A largely helical protein surface that mixes small aliphatic side chains with polar and charged ones poses a double problem: a binder must cover the nonpolar patches while supplying partners for any polar groups it buries. Here that surface belongs to an ABM domain-containing protein from Micrococcales, and the binder is a nanobody, numbered sequentially along its chain. All structures and binding outcomes below are computed, and none is measured.

Target: MSIVVVARLFPKPGRKADFLAALEAASPAIHAERGCELYAGHEAPDGSLVLIEKWATQADLDAHAVGEPVLAYRAAKAEFEERPPVVEALVPLGYGDATRGTV

Starting nanobody: QVQLVESGGGPVEAGGSLRLSCAASGRISDKYVMAWFRQAPGKEREFLSVLFWNTGYSSIADSVKGRFTMSRDPAKITVYLQMNGLKPEDTAVYYCAATGGGYGLNFKGPSTYDDWGQGTQVTVSS

A model of the two together, with the target as the first chain:
């Protein structure tokens, strides 16, 4: 069963470009992880970032959470982060057709 | 708050094996993460392993990979650390730790964990 993750990320004022560079650099390795179906960053109007992820199984998400790619990313962004991310793991409802009812 | 009680420590000969247990009391959420750390005299706490309660997925530190494994028994609300091929340098107090935190946390860092056991001594003689 797939898991969707929504993470809100908080770059320090004036350091958003550095934060984005760390996220960009980390993305290829994270995309290569087993079960990574989506790992997509978005800019919010208030200057924060929203990361939307999809993992094929809960075990794949668990492996990601302690894996080298995300540990390297966390180290690279740490200086540019104002406060810890807010992260929620979600189960898709799957209503309607698969194109519009799933991420 | 969850209470954690470690057991199974003690003296052991080099090359021997021990299985440590950590029983949790109270309710365990699906988001619960449990870990083993150790602290040798005069050293900082060292991460050994982490387990996600919901799935049983575990990860073992490179320093003990191949010798130590982490597992759980959901019926007993207990995690285990199986330690094989023990060496004198494995002598330490072993701690069980747990947190109900989310996926954005550094699970290999001791500051991540809210709940800690009192520790169990492992002493490996040559």
């Amino acid at each position: 069963m797939s898991i969707v993750v929504v993470a809100r990320l908080f770059p320090k004022p004036g350091r958003k470009a550095d934060f984005l560079a760390a996220l960009e650099a980390a993305s290829p390795a994270i995309h290569a992880e087993r079960g990574c179906e989506l790992y997509a960053g978005h800019e919010a109007p208030d200057g924060s970032l929203v990361l939307i992820e999809k993992w094929a199984t809960q075990a794949d998400l668990d492996a990601h959470a302690v894996g080298e790619p995300v540990l390297a990313y966390r180290a690279a962004k740490a200086e540019f982060e104002e406060r810890p991310p807010v992260v929620e793991a979600l189960v898709p409802l799957g209503y309607g057709d698969a194109t519009r009812g799933t991420v | 708050q969850v209470q954690l009680v470690e057991s199974g420590g003690g003296p052991v000969e080099a090359g021997g094996s021990l299985r440590l247990s950590c029983a949790a009391s109270g309710r365990i959420s699906d988001k619960y993460v449990m870990a083993w750390f150790r602290q040798a005299p005069g050293k900082e706490r060292e991460f050994l392993s982490v387990l996600f309660w919901n799935t049983g997925y575990s990860s073992i530190a490179d320093s003990v990979k191949g010798r130590f494994t982490m597992s759980r028994d959901p019926a007993k609300i207990t995690v285990y650390l199986q330690m094989n091929g023990l060496k004198p340098e494995d002598t330490a107090v072993y701690y069980c730790a747990a947190t109900g935190g989310g996926y954005g946390l550094n699970f290999k860092g001791p500051s991540t964990y809210d709940d800690w056991g009192q520790g169990t001594q492992v002493t490996v003689s040559s």

Initially, the binder's CDR2 lies against the target helix spanning Q58 to V66, while CDR3 also reaches target L71, R74 and A89. Each step makes replacements in the running best, beginning with this design.

Step 1 replaces V with E at position 50 in CDR2, and predicted association is disfavored relative to the running best. The valine grazes target V66, whereas the variant has no reliable placement. A carboxylate is plausibly costly beside this nonpolar residue.

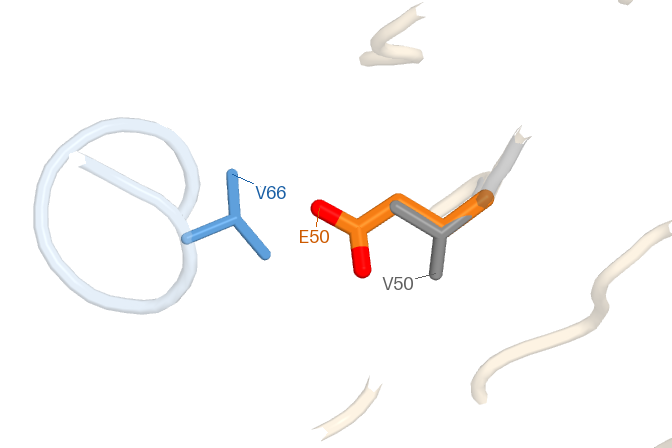
V to E at position 50, overlaid on the earlier pose near target V66, with the old side chain gray, the new orange and the target blue. Dashes in these pictures mark polar contacts in a single prediction; the text counts only contacts that most of the models share.

Step 2 combines T to I at position 55 with G to R at position 104, which, per the model, probably lowers affinity. Binder T55 hydrogen-bonds to target D62, as an isoleucine side chain cannot, and G104 skims target R74, which could repel an arginine. The binding geometry becomes uncertain, and either replacement could be responsible.

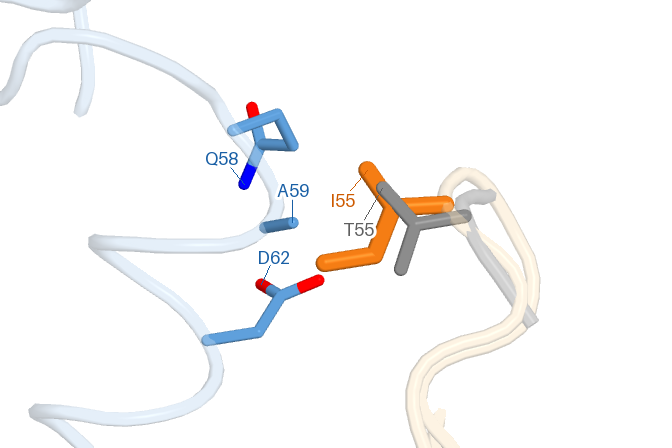
T to I at position 55, overlaid on the earlier pose with target Q58, A59 and D62.

Step 3, Y to W at position 103 in CDR3, would seem to leave predicted affinity lower. The tyrosine hydrogen-bonds to target Q58 and D62 and rests against L61, A65 and A89. Tryptophan yields no dependable pose, perhaps because its larger ring cannot reproduce this polar and nonpolar fit.

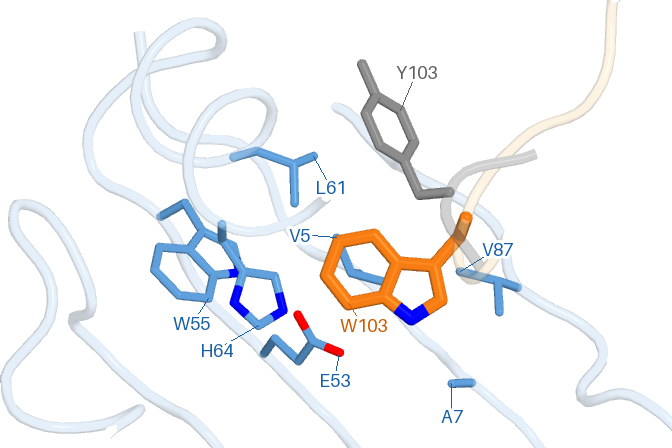
Y to W at position 103, overlaid on the earlier pose among target residues including E53, L61 and H64.

Step 4 pairs V to A at position 50 with Y to N at position 57 and weakens predicted binding. Both replacements remove nonpolar surface, the first beside target V66 and the second over D62 and A63. The variant cannot be placed reliably, and their contributions remain unresolved.

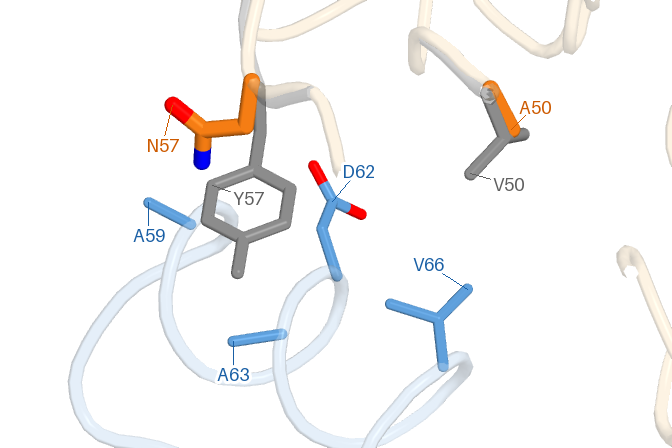
Y to N at position 57 and V to A at position 50, overlaid on the earlier pose with target A59, D62, A63 and V66.

Step 5 introduces G to T at position 100 and L to V at position 105. Predicted association is strongly favored, and this variant becomes the running best. The contacts do not explain the gain: binder position 100 has no persistent target contact before or after, and position 105 keeps its backbone hydrogen bond to target R74. The β-branched residues may stiffen CDR3, but neither is tested alone.

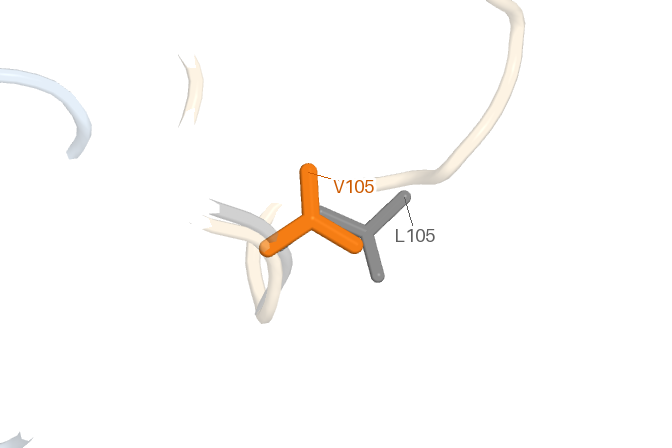
L to V at position 105, with no target residue near enough to draw.

Step 6, K to R at position 108 in CDR3, probably lowers affinity according to the model. Arginine retains the lysine's contact with target L71 and adds a hydrogen bond to the V66 backbone, so the contacts leave the decline unexplained.

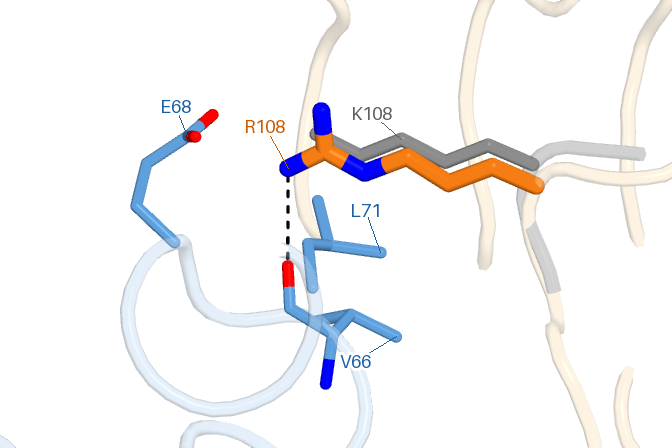
K to R at position 108, with target V66, E68 and L71.

Step 7, Y to D at position 103 with F to I at position 107, appears to leave predicted affinity much lower. Binder F107 covers target A65 and V66, so two interface rings disappear together, and no credible pose emerges. A short carboxylate seems a poor substitute for a tyrosine that bonds to acidic target D62.

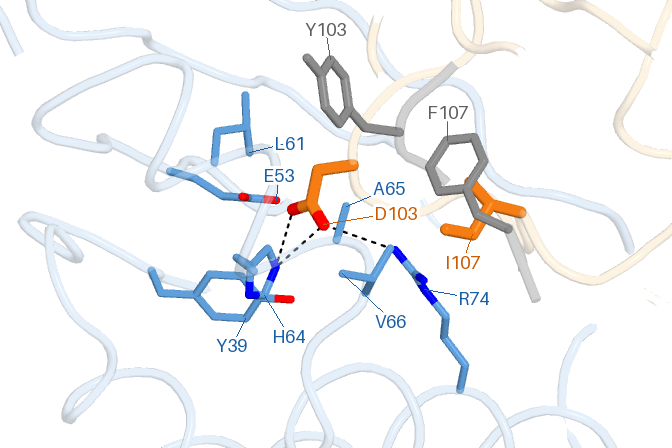
Y to D at position 103 and F to I at position 107, with target residues including L61, A65 and V66.

Step 8, N to Y at position 54 with Y to F at position 103, greatly weakens predicted binding. The complex is left poorly defined. Phenylalanine lacks the hydroxyl for bonding to target Q58 and D62, a plausible cause, although added bulk at binder position 54, formerly just brushing Q58, may also matter.

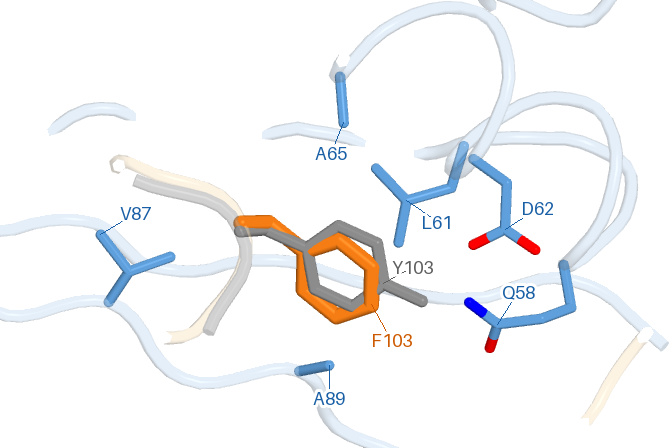
Y to F at position 103, with target Q58, L61, D62, A65, V87 and A89.

Step 9 replaces Y with V at position 57; predicted association is favored, and the variant is carried forward. Valine keeps the contacts with target D62 and A63 and adds A59, suggesting that a compact nonpolar group sits better against this alanine-rich helix. The gain comes although binder V105 loses its bond to target R74 and binder K108 slips from L71.

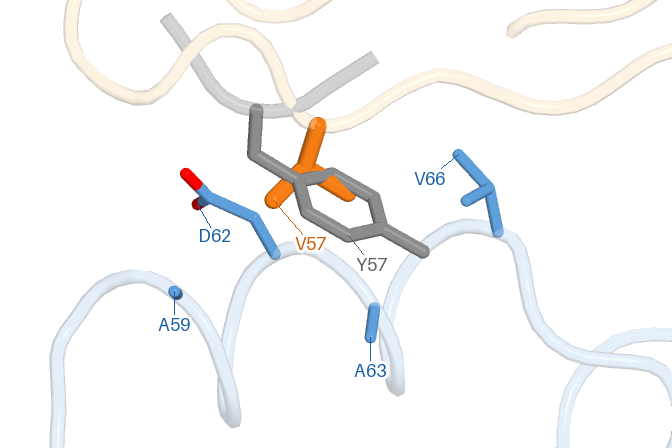
Y to V at position 57, with target A59, D62, A63 and V66.

Step 10, S to W at position 59 in CDR2, probably lowers affinity sharply, per the model. Serine touches target V66; tryptophan also bonds to its backbone and reaches L71. These additions do not explain the loss, though accommodating the indole may strain the surrounding interface.

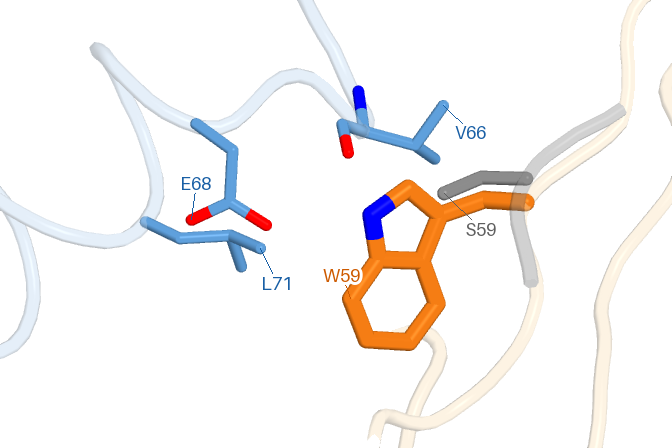
S to W at position 59, with target V66, E68 and L71.

Step 11 makes S to Y at position 59 and Y to E at position 103, seemingly leaving predicted affinity lower. Binder Y59 still contacts only target V66. The glutamate lies against target V87 and A89, without the former bonds to Q58 and D62 or contacts with L61 and A65, a likely contributor to the decline.

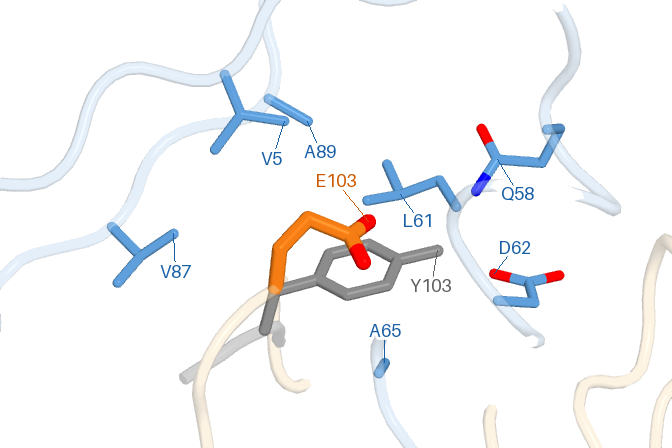
Y to E at position 103, with target residues including Q58, D62, V87 and A89.

Step 12, F to I at position 52 with Y to W at position 103, markedly weakens predicted binding. Binder F52 normally spans target D62 and V66, but this variant has no trustworthy orientation. Tryptophan was already unfavorable alone, so the isoleucine's share is unknown.

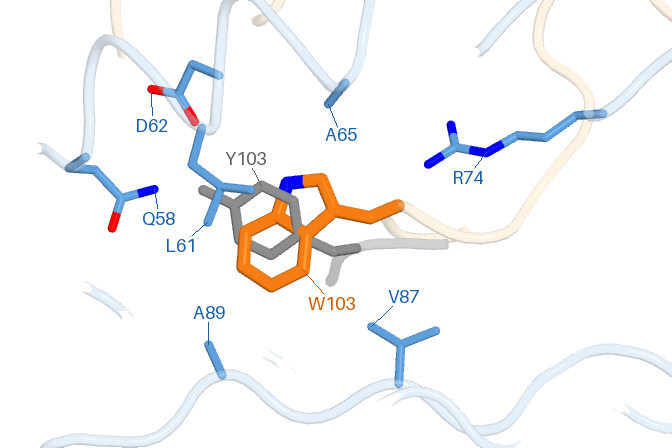
Y to W at position 103, with target residues including Q58, L61, D62 and R74.

Step 13 changes F to M at position 52, and predicted association is disfavored. Methionine preserves the contacts with target D62 and V66, and binder T55 now also leans against D62. A flat, rigid ring may cover this surface better than a flexible chain.

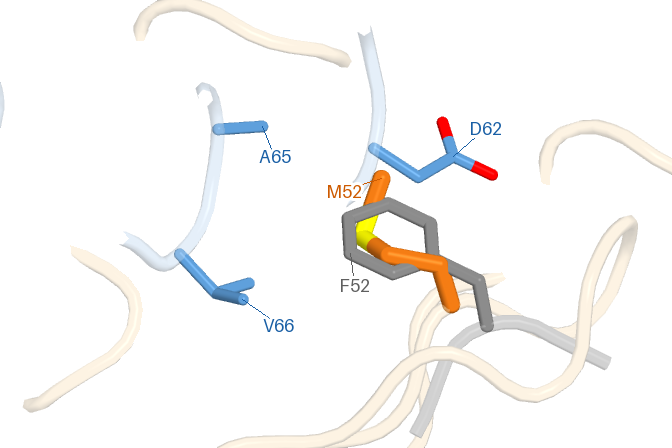
F to M at position 52, with target D62, A65 and V66.

Step 14 combines G to S at position 101 with K to R at position 108. Per the model this probably boosts affinity, and both replacements enter the running best. Binder position 101 still has no lasting target contact, but R108 settles against target L71, which the lysine had come merely to graze, and binder V105 regains its backbone bond to R74. Arginine alone was unfavorable in step 6, so its effect may depend on the serine or on the intervening valine at position 57.

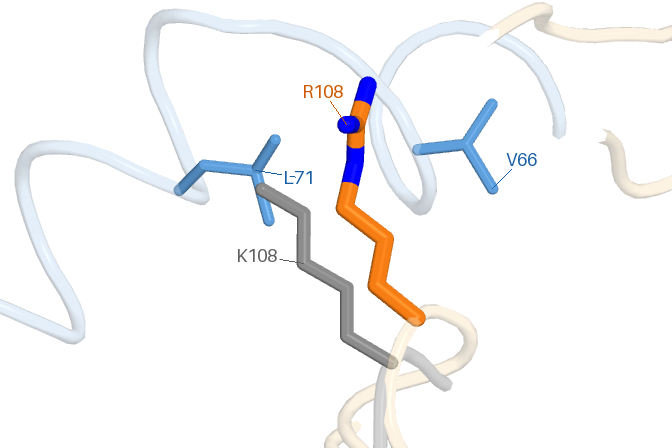
K to R at position 108, with target V66 and L71.

Step 15, G to A at position 104, would seem to leave predicted affinity lower. Glycine lightly touches target R74, P85 and V87, while alanine presses against V87. The loop may need glycine's backbone freedom or the clearance it leaves.

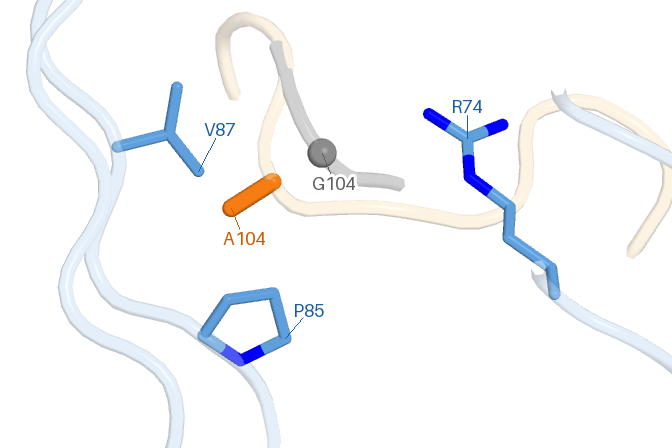
G to A at position 104, with target R74, P85 and V87.

Step 16, F to H at position 52 with Y to R at position 103, substantially weakens predicted binding. Histidine is more polar than the ring covering target V66, and arginine would bring charge to the patch around L61 and A65. No reliable complex is obtained, and the two effects cannot be separated.

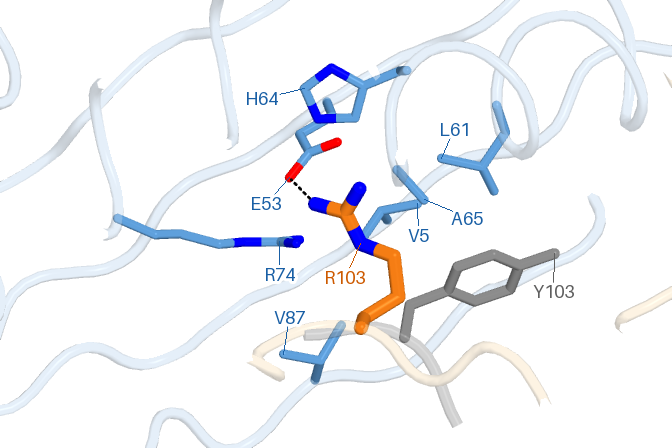
Y to R at position 103, with target residues including E53, L61, A65 and R74.

Step 17 pairs S to N at position 59 with G to D at position 104, and predicted association is disfavored. Asparagine keeps the contact with target V66. Aspartate forms salt bridges with target R74 and K77 and touches P85, but also approaches the like-charged E81. Repulsion, loss of glycine or the asparagine could offset the new ion pairs.

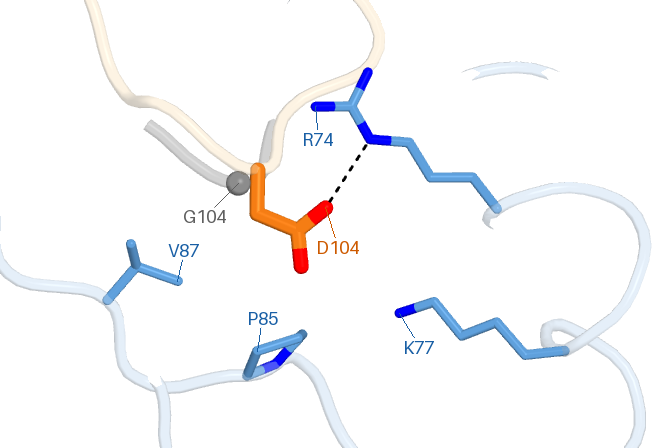
G to D at position 104, with target R74, K77, P85 and V87.

The best design overall comes from step 14 and carries V57, T100, S101, V105 and R108. It is predicted to bind far better than the starting nanobody, with a confidently modelled interface.

Final nanobody: QVQLVESGGGPVEAGGSLRLSCAASGRISDKYVMAWFRQAPGKEREFLSVLFWNTGVSSIADSVKGRFTMSRDPAKITVYLQMNGLKPEDTAVYYCAATTSGYGVNFRGPSTYDDWGQGTQVTVSS

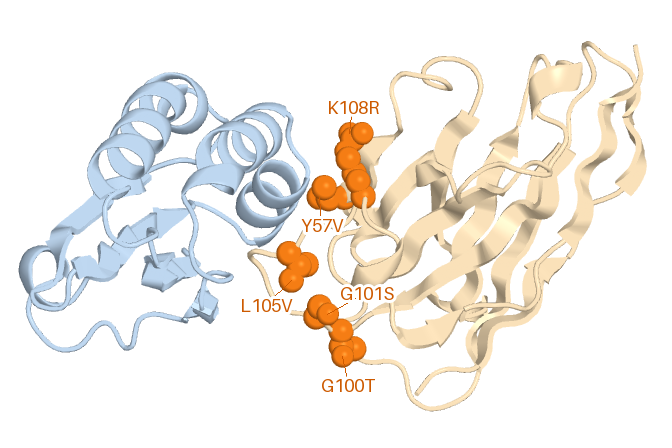
The final complex, with the target pale blue, the binder pale orange and side chains that differ from the start as orange spheres.

Against this target, the predictions favor tyrosine at binder position 103, able both to cover target L61, A65 and A89 and to hydrogen-bond with Q58 and D62. Every variant replacing it fares worse, although only tryptophan is tried alone. Along the same helix they favor phenylalanine at position 52 and compact valine at 57. Binder V50, S59 and F107 surround target V66 and T55 bonds to D62, though the evidence for T55 and F107 comes only from paired replacements. In CDR3, the favored combination is T100, S101, a flexible G104, V105 with its backbone bonded to target R74, and R108 against L71. The predictions discourage negative charge at position 50, a bulky ring at 59 and side chains at 104, and they caution against judging a replacement by its added hydrogen bonds or salt bridges alone.